# Reading a Binder Interface on a DUF402 Domain, Edit by Edit

## The two sequences

The target is a bacterial DUF402 domain-containing protein, and the binder is a small helical protein of 94 residues.

Target sequence: MTHPIATAADWKNAPLPARHVALKLDFWLDAVDSACVRRGLIPLEMEDKWFLYCAGNTLYLHRSWTGLCIARVHFVPDGEGLRAVSAEVNRDPEQYAGTDDAADVALIEGMVRGLGASQQYRAARLAREHGWLTITPPE

Starting binder sequence: MSRVERLEKEIEKTLKQLIKALETVKGKDLSEEEVEKIKKEILKLLKKKDYEKIKKVLEKVDKKVKDHPLIDHTVQQFKIYIELYKLAKEEEKQ

Here is the predicted structure of the unmutated complex.
Amino acid sequence: MTHPIATAADWKNAPLPARHVALKLDFWLDAVDSACVRRGLIPLEMEDKWFLYCAGNTLYLHRSWTGLCIARVHFVPDGEGLRAVSAEVNRDPEQYAGTDDAADVALIEGMVRGLGASQQYRAARLAREHGWLTITPPE
Amino acid sequence: MSRVERLEKEIEKTLKQLIKALETVKGKDLSEEEVEKIKKEILKLLKKKDYEKIKKVLEKVDKKVKDHPLIDHTVQQFKIYIELYKLAKEEEKQ
Repeated sequence: MTHPIATAADWKNAPLPARHVALKLDFWLDAVDSACVRRGLIPLEMEDKWFLYCAGNTLYLHRSWTGLCIARVHFVPDGEGLRAVSAEVNRDPEQYAGTDDAADVALIEGMVRGLGASQQYRAARLAREHGWLTITPPE
Repeated sequence: MSRVERLEKEIEKTLKQLIKALETVKGKDLSEEEVEKIKKEILKLLKKKDYEKIKKVLEKVDKKVKDHPLIDHTVQQFKIYIELYKLAKEEEKQ
């Protein structure tokens, strides 16, 4: 069982506000992690605080409860994978309390690199809900 | 490297990220003394690989630190890795 591909239609999502900053990024993803970026992340439980979807070469990061866009992350092809090159990050204090650029860069990279694990976990929970299937990774 | 060993490394990386993120709440949601105590406890429990106790420490941190996406994400990522770790351990019994 694999996590479904997330699209903008899968969850509430508000546009990034006018109050944002542009941040430089420079980290590389291999083909496996790049496929995870393309797949995104759909909330399954109330504890699942993020909704992520990819459109083109941009990954959008939303808080699941409010739909607020915290960031959008821009990638370019680089070898067999993708390179994160920039992001716009929310700076509207009514929507997002973050003001530290380095903390936001860490958040973005951590979320992107953690997508595979999150997808595996949600896929296992979806399989359990749909008929008490054995929680086993696909071949 | 086994799946269990790889997950143990991801858990360690996640906890190191959390320890760095705690600096952003030092003197705000948590006192300097609380941050240092939490860091020491996490590192002590990590040496023992007592992930369930670490999980309880992180849930307590998450409740005290409100509306902090980096800490929220890092705590949730740790919980996910622990669940995947448990699944990988069950597979080793086969």

No laboratory binding measurement enters this account: the structures and the effects of every edit are computed predictions.

## The site

The binder meets the target mainly through its fourth helix. The target offers a helical surface lined with small residues, including Ala103, Ala106, Gly110, Gly114 and Ala117, with the larger Leu107, Met111 and Tyr121 among them. Trp50, on a strand, and Tyr96, in a loop, lie at one edge.

In the starting model, binder residues Pro69, Leu70 and His73 cover the Leu107 end of this surface, while Ile80, Tyr81, Glu83 and Leu84 cover the Ala117 and Tyr121 end. Between them, the side chains of Gln76 and Gln77 hydrogen-bond to the target backbone at Glu47 and Gly114, and Asp72 forms a salt bridge with Arg63.

Each mutant below is compared with the running best, meaning the most favorable design so far. An edit is written as old residue, position, new residue, and always refers to the binder.

## p.Gln76Asn with p.Ile80Asp

This mutant shortens one polar side chain and puts an acid in place of a greasy one, both on helix 4. It is a poorer predicted binder than the starting design, which remains the running best. Before the edits, Gln76 hydrogen-bonds to the backbone of Glu47, and Ile80 rests against Ala117, Ser118 and Tyr121. Afterwards, the model no longer places either residue reliably against the target. A likely contributor is the charge of Asp80 where a nonpolar side chain had been, though the two edits cannot be separated.

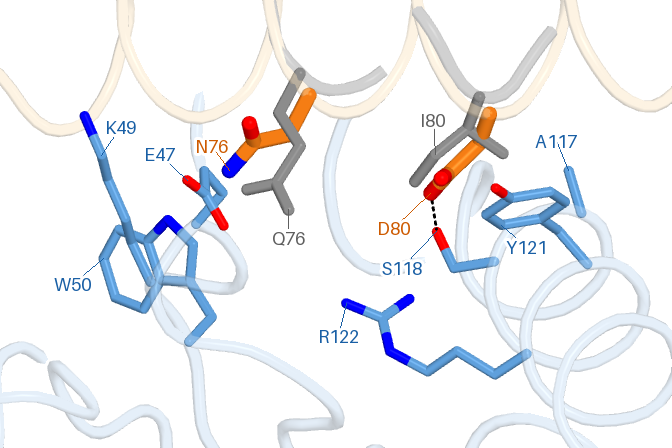
Close-up of p.Gln76Asn and p.Ile80Asp, with the old side chains in gray, the new ones in orange, and target residues including Glu47, Ala117, Ser118 and Tyr121 in blue. Throughout, dashed lines are the polar contacts of just the one model drawn; the text goes by what most predictions agree on, which may be fewer bonds.

## p.Asp72Tyr with p.Glu91Met

Here helix 4 exchanges two acids, one for an aromatic residue and one for a flexible nonpolar one. Predicted binding is about unchanged, so the starting design stays the running best. Asp72 gives up its salt bridge with Arg63, and Tyr72 lies against Lys49 instead. The hydrogen bond from Gln76 to the Glu47 backbone also disappears. Position 91 has no lasting target contact either way. The new contact at Lys49 may offset the lost polar ones.

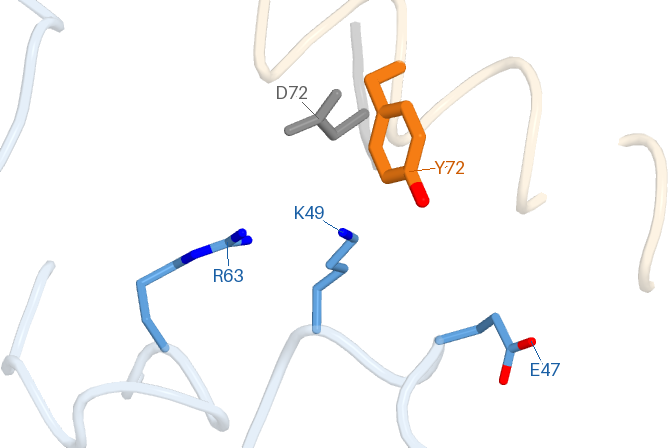
Close-up of p.Asp72Tyr with target residues Glu47, Lys49 and Arg63.

## p.Pro69Ala with p.Thr74Asn

Proline gives way to the smaller alanine near the start of helix 4, and threonine to asparagine a little further along. The pair brings a predicted gain, and this mutant becomes the running best. The contacts do not explain it. Pro69 touches Trp50, Tyr96 and Leu107, whereas Ala69 keeps only Leu107. Position 74 does not steadily meet the target before or after, and the hydrogen bond from Gln77 to the Gly114 backbone is lost. The benefit belongs to the pair, since neither edit is tested alone.

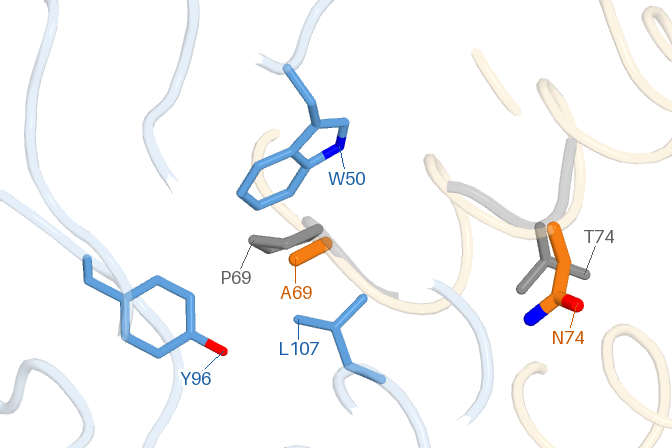
Close-up of p.Pro69Ala and p.Thr74Asn with target residues Trp50, Tyr96 and Leu107.

## p.Tyr81Trp with p.Glu91Val

This mutant enlarges an aromatic side chain in helix 4 and replaces an acid near the helix's end with a small nonpolar residue. It is expected to be a much weaker binder, so it is set aside. Both Tyr81 and Trp81 sit against Ala117, so that contact alone says little. Glu91 loses a marginal touch on Pro137, and Gln77 loses a hydrogen bond with Ser118. Tryptophan's extra bulk may fit poorly beside Ala117, but valine could also contribute to the loss.

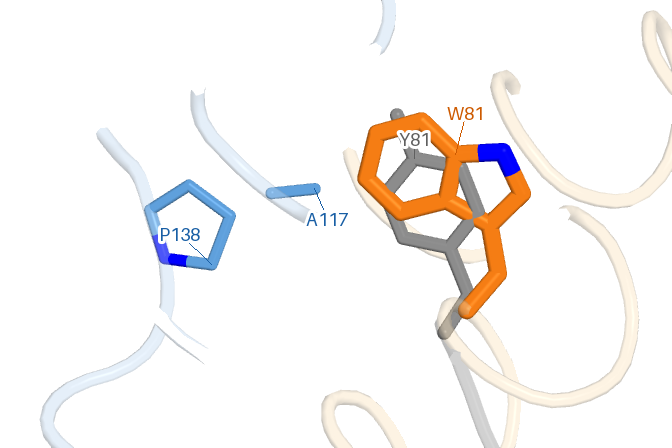
Close-up of p.Tyr81Trp with target residues Ala117 and Pro138.

## p.Leu84Lys

A single edit on helix 4 turns a nonpolar side chain into a long, positively charged one. It is predicted to diminish binding greatly, and the running best is unchanged. Leu84 nestles against Ala117, Gln120 and Tyr121. With lysine there, the model finds no reliable placement for the residue at the interface. The probable reason is that a charged group is a poor substitute for leucine against this largely nonpolar patch.

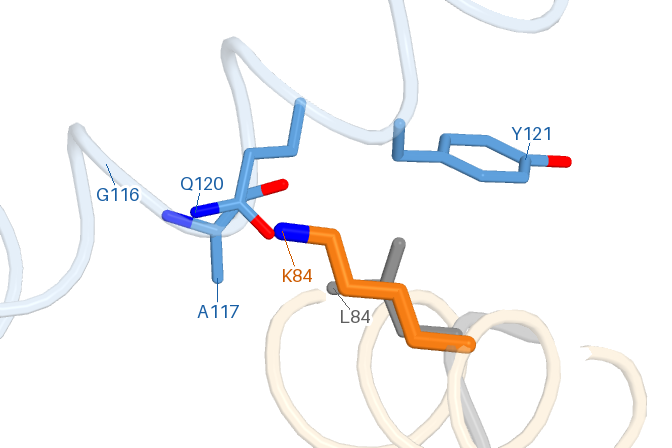
Close-up of p.Leu84Lys, laid onto the earlier design's pose, with target residues Gly116, Ala117, Gln120 and Tyr121.

## p.His73Phe

In the middle of the helix 4 interface, a polar aromatic ring becomes a purely nonpolar one. The mutant is expected to have reduced affinity and is not carried forward. Phe73 still covers Leu107, Gly110 and Met111, as His73 does, but the hydrogen bond to the Gly110 backbone is gone. Nearby, Ala69 trades Leu107 for Trp50, Leu70 loses Ala106, and Gln76 gains a hydrogen bond with Asp48. These changes are mixed, and they do not show which one, if any, accounts for the loss.

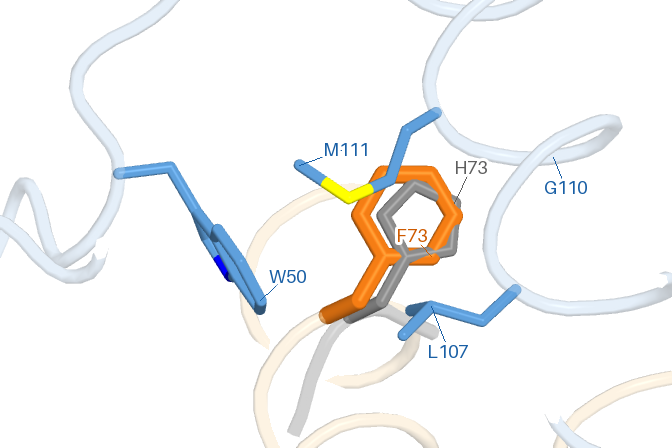
Close-up of p.His73Phe with target residues Trp50, Leu107, Gly110 and Met111.

## p.Tyr81Trp

Now the tryptophan edit stands alone, with Glu91 left in place. The result is a predicted loss, plain but less severe than that of the earlier pair, and the running best stays. Trp81 again keeps Ala117, yet the binder as a whole settles differently. Ala69 moves from Leu107 to Trp50 and Arg63, Leu70 loses Ala106, and His73 loses its hydrogen bond to the Gly110 backbone. Asp67 gains a salt bridge with Arg63, which evidently does not compensate. Accommodating the larger ring may be what disturbs the fit.

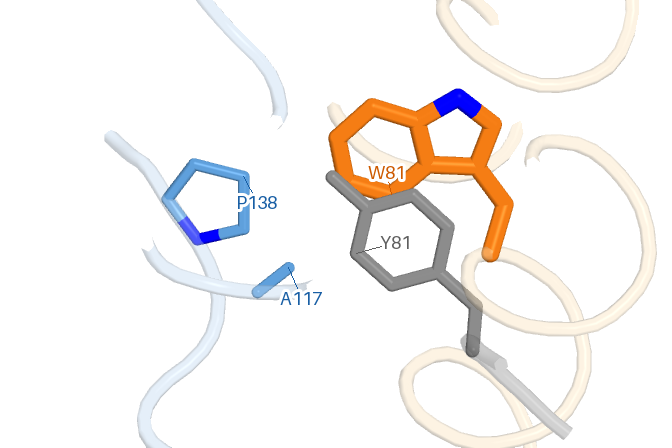
Close-up of the single edit p.Tyr81Trp with target residues Ala117 and Pro138.

## p.Asp67Gln with p.Glu91Tyr

One edit neutralizes an acid in the loop before helix 4; the other places an aromatic ring near the helix's far end. No clear change in binding is predicted, and the running best is kept. Residue 67 makes only a faint contact with Ala97 as either aspartate or glutamine. Glu91 grazes Pro137, and Tyr91 has no steady partner. With so little contact at stake, a neutral outcome is unsurprising.

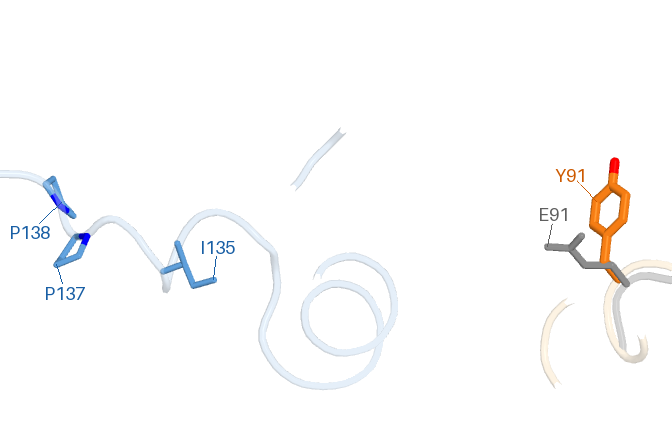
Close-up of p.Glu91Tyr with target residues Ile135, Pro137 and Pro138.

## p.Leu87Ala with p.Gln94Ile

This mutant trims a nonpolar side chain late in helix 4 and makes the binder's final residue nonpolar. It is a poorer predicted binder, so the running best does not move. Leu87 lightly touches Ala124, and the smaller alanine no longer reaches any target residue steadily. Position 94 has no steady contact in either form, while Ala69 gains Trp50. Lost nonpolar coverage at 87 may matter, but the pair leaves that unproven.

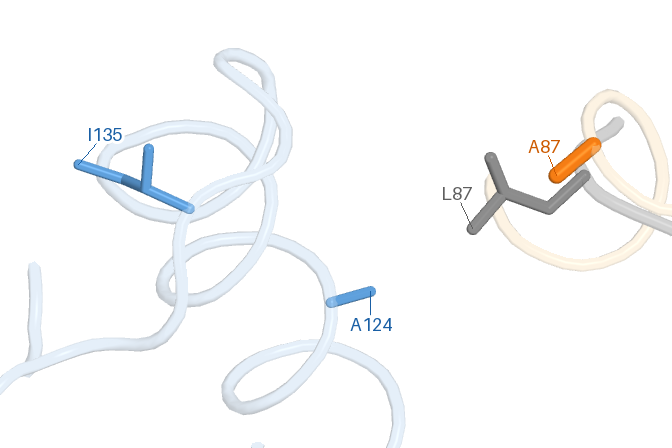
Close-up of p.Leu87Ala with target residues Ala124 and Ile135.

## p.Gln17Asn

The edit moves to helix 1, where one amide side chain replaces a slightly longer one. It is predicted to boost binding, and the mutant becomes the running best. Neither Gln17 nor Asn17 has a steady contact with the target, and no interface change accompanies the edit. The contacts therefore cannot explain the gain. Any effect would have to be indirect, perhaps through the binder's own fold.

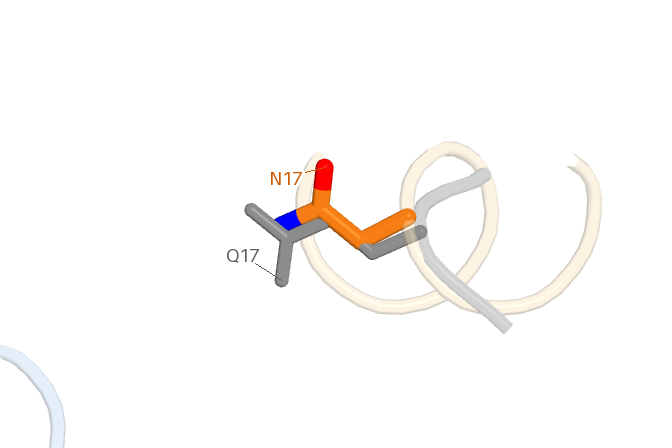
Close-up of p.Gln17Asn, where no target residue is close enough to be drawn.

## p.Leu70Tyr

Back on helix 4, a nonpolar side chain becomes a larger aromatic one with a polar hydroxyl. Predicted affinity is roughly level with the running best, which is retained. Leu70 covers Ala103, Ala106 and Leu107. Tyr70 keeps the first and last of these and adds hydrogen bonds to Asp104, including its backbone. Meanwhile His73 loses Gly110, both as a packing partner and as a backbone hydrogen bond. Gains and losses plausibly cancel.

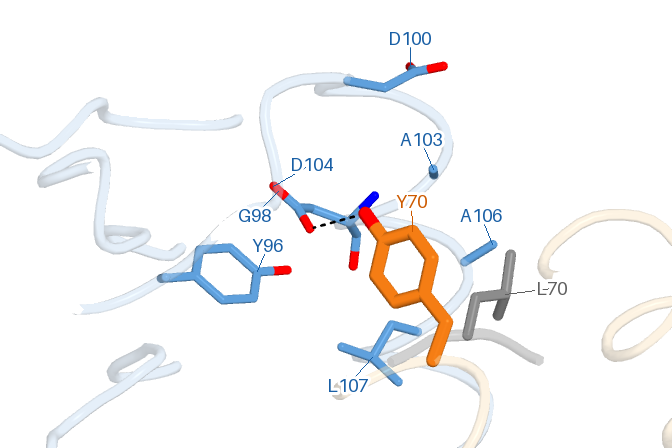
Close-up of p.Leu70Tyr with target residues Ala103, Asp104, Ala106 and Leu107.

## p.Glu83Leu

An acid on helix 4 becomes a nonpolar residue. The change is expected to reduce affinity severely, and the running best stands. Both Glu83 and Leu83 lie against Tyr121, so the direct contact hides the problem. Elsewhere, Arg3 loses Pro137, Leu70 loses Ala103, and Ala69 leaves Leu107 for Trp50 and Arg63. Removing the negative charge may be costly here, but the contacts do not establish why the loss is so large.

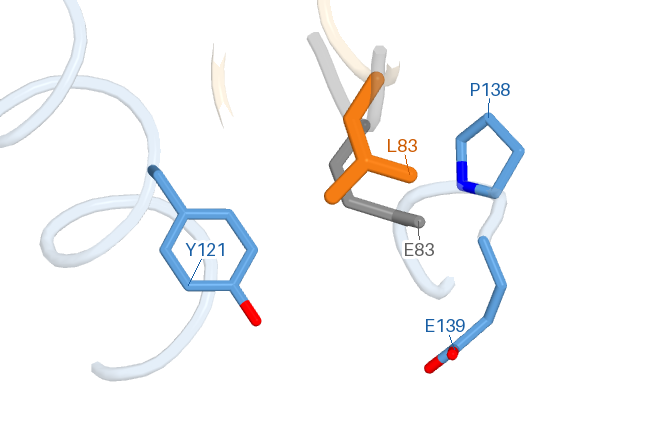
Close-up of p.Glu83Leu with target residues Tyr121, Pro138 and Glu139.

## p.His73Asn with p.Gln77Met

Two central helix 4 positions change together: a ring gives way to a small amide, and a polar amide to a flexible nonpolar chain. The combination is a better predicted binder and becomes the running best. Asn73 retains Leu107 but gives up Gly110 and Met111, including the hydrogen bond to the Gly110 backbone. Met77 exchanges a hydrogen bond with Ser118 for packing against Gly114. Asp67 also settles against Ala97, while Arg3 loses Pro137. Methionine's nonpolar contact may help, but the gain cannot be assigned to either edit. The mutant does show that the Gly110 hydrogen bond is not indispensable in the model.

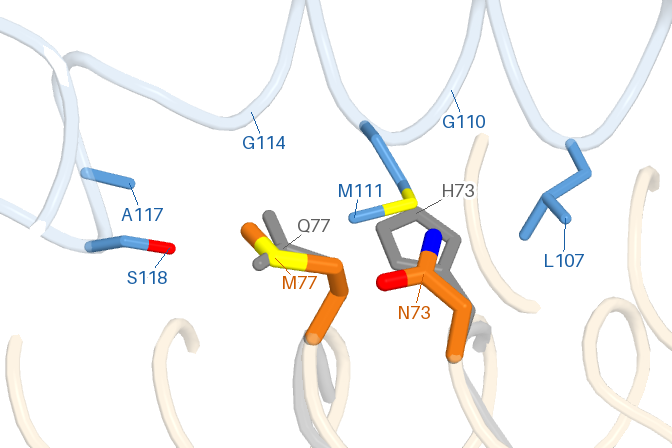
Close-up of p.His73Asn and p.Gln77Met with target residues Leu107, Gly110, Met111, Gly114 and Ser118.

## p.Lys20Pro with p.Gln76Lys

Proline enters helix 1, and a neutral side chain on helix 4 becomes positively charged. The pair gives a predicted loss and is not adopted. Gln76 only grazes Lys49, whereas Lys76 forms a salt bridge with Asp48. That apparent improvement does not rescue the mutant. Position 20 has no steady target contact, but proline generally disfavors the interior of a helix, so strain within the binder is one possible cause. Asp67 also loses Ala97.

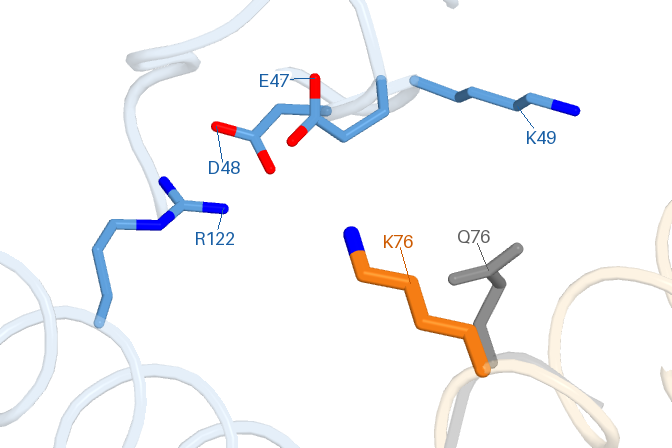
Close-up of p.Gln76Lys with target residues Glu47, Asp48, Lys49 and Arg122.

## p.Asp67Asn with p.Leu87Thr

The loop acid becomes its neutral amide, and the late helix 4 leucine becomes smaller and more polar. This mutant is predicted to bind far less well, leaving the running best in place. Asp67 rests against Ala97, but Asn67 touches it only weakly. Leu87 brushes Ala124 and Arg128, and Thr87 keeps just the faint touch on Arg128. Asp72 also loses its packing against Lys49. Reduced nonpolar coverage at 87 may contribute, although the separate effects remain unknown.

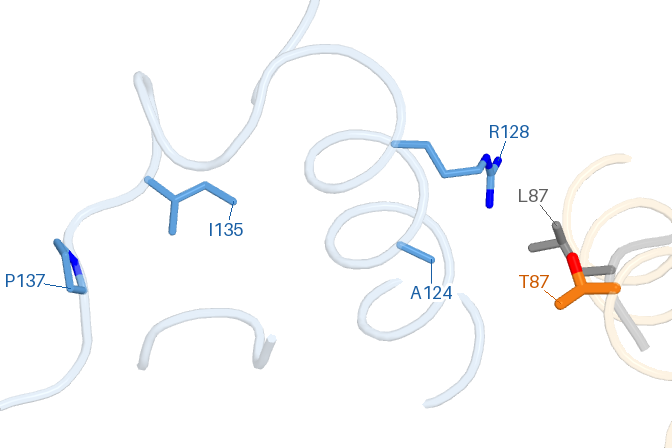
Close-up of p.Leu87Thr with target residues Ala124, Arg128, Ile135 and Pro137.

## p.Glu90Ile with p.Glu91Phe

Two neighboring acids near the end of helix 4 become large nonpolar residues. A large predicted loss follows, and the running best remains. Neither glutamate has a steady target contact, so no lost contact of theirs explains the drop. In the mutant, the model cannot place either new side chain dependably at the interface. Replacing two charges with exposed greasy groups may be unfavorable, but this is only a tentative reading.

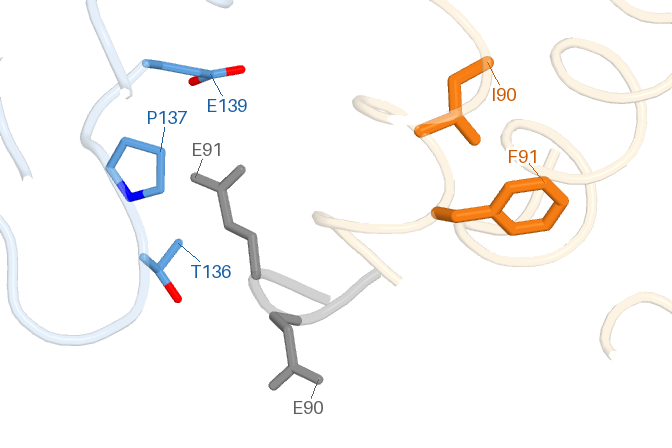
Close-up of p.Glu90Ile and p.Glu91Phe, laid onto the earlier design's pose, with target residues Thr136, Pro137 and Glu139.

## p.Lys56Glu

On helix 3, a positive side chain becomes a negative one. Binding is predicted to stay about the same, so the running best is retained. Neither Lys56 nor Glu56 contacts the target steadily, and the interface shows no accompanying change. Even a full charge reversal appears to matter little at this position, plausibly because it lies away from the target.

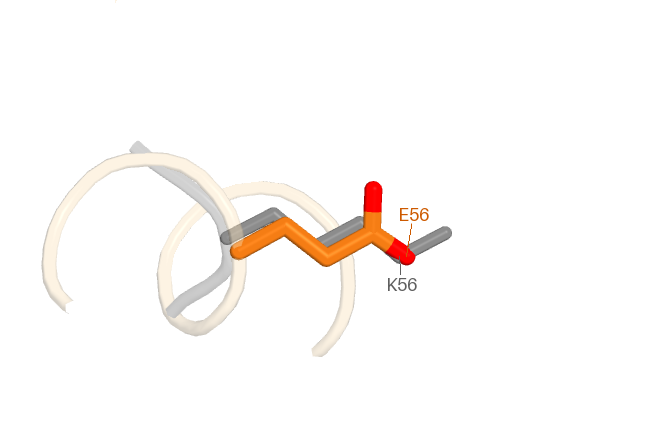
Close-up of p.Lys56Glu, where no target residue is close enough to be drawn.

## p.Ile80Met with p.Leu87Pro

One helix 4 edit swaps nonpolar side chains; the other introduces proline further along. The mutant is expected to be a much weaker binder and is rejected. Met80 keeps all of Ile80's partners: Ala117, Ser118 and Tyr121. Pro87 loses the light touches on Ala124 and Arg128, and the whole binder shifts. Ala69 leaves Leu107 for Trp50 and Arg63, and Leu70 loses Ala106. Proline's poor fit within a helix is the likelier source of trouble, though methionine is not cleared by this test.

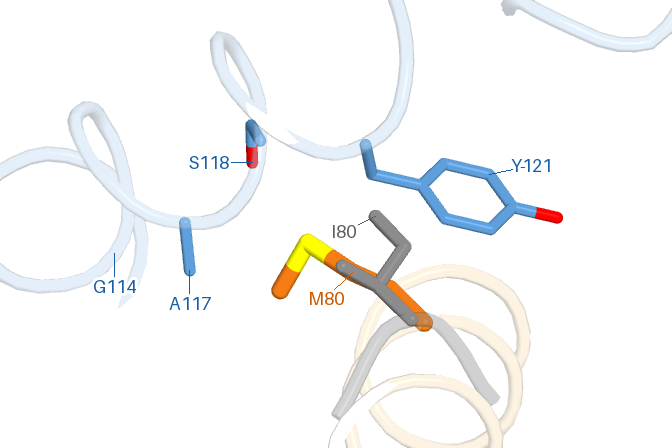
Close-up of p.Ile80Met with target residues Gly114, Ala117, Ser118 and Tyr121.

## p.Gln76Asp with p.Ile80Asp

Two acids enter helix 4, one replacing an amide and the other a nonpolar side chain. Binding is predicted to diminish greatly, and the running best is unchanged. Gln76 had only a slight touch on Lys49, but Ile80 had covered Ala117, Ser118 and Tyr121. Neither aspartate receives a dependable placement at the interface. As in the earlier mutant with Asp80, charge against a mostly nonpolar patch is a reasonable explanation, still shared with the edit at 76.

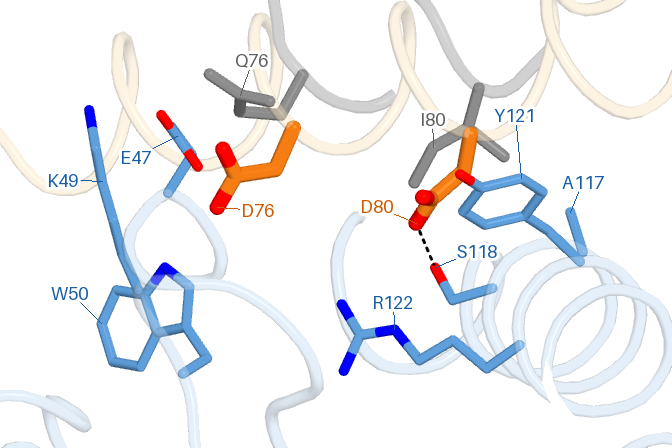
Close-up of p.Gln76Asp and p.Ile80Asp with target residues Glu47, Lys49, Ala117, Ser118 and Tyr121.

## The overall best

The last running best is the overall best: the mutant that adds p.His73Asn and p.Gln77Met to p.Pro69Ala, p.Thr74Asn and p.Gln17Asn. Against the starting design, it shows a large predicted gain.

Final binder sequence: MSRVERLEKEIEKTLKNLIKALETVKGKDLSEEEVEKIKKEILKLLKKKDYEKIKKVLEKVDKKVKDHALIDNNVQMFKIYIELYKLAKEEEKQ

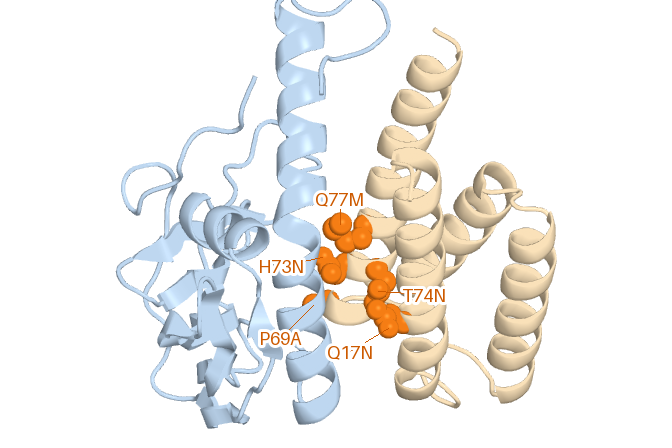
The whole final complex, with the target in pale blue, the binder in pale orange, and the side chains that differ from the start as orange spheres.

## What this target wants from a binder

The predictions favor a helix that lays modest, mainly nonpolar side chains along the target's small-residue surface. Leu84 has the clearest support: it covers Ala117, Gln120 and Tyr121, and lysine alone is severely unfavorable there. Ile80 covers the neighboring patch. Aspartate at 80 appears only in losing pairs, so avoiding charge there is sensible but not isolated as a rule.

Size and polarity also matter. Tyrosine is preferred to tryptophan at 81, and glutamate strongly to leucine at 83, even though the direct contacts persist in both cases. At 70, leucine and tyrosine are about equally acceptable. At 73, phenylalanine is unfavorable, while asparagine works alongside Met77; the separate value of those two edits is unknown. Likewise, Ala69 and Asn74 are supported as a pair.

At the edges, Asp72 meets Lys49 in the final model through both packing and a salt bridge, yet tyrosine at 72, paired with methionine at 91, is also tolerated. Leucine is the prudent choice at 87, since alanine, threonine and proline all occur in losing pairs. Proline within the helices is best avoided, with the same caution about paired edits.

Finally, contacts are not the whole story. Asn17 is favored without touching the target, and a new salt bridge at 76 does not save its mutant. The predictions favor preserving the overall fit of helix 4 over collecting individual contacts.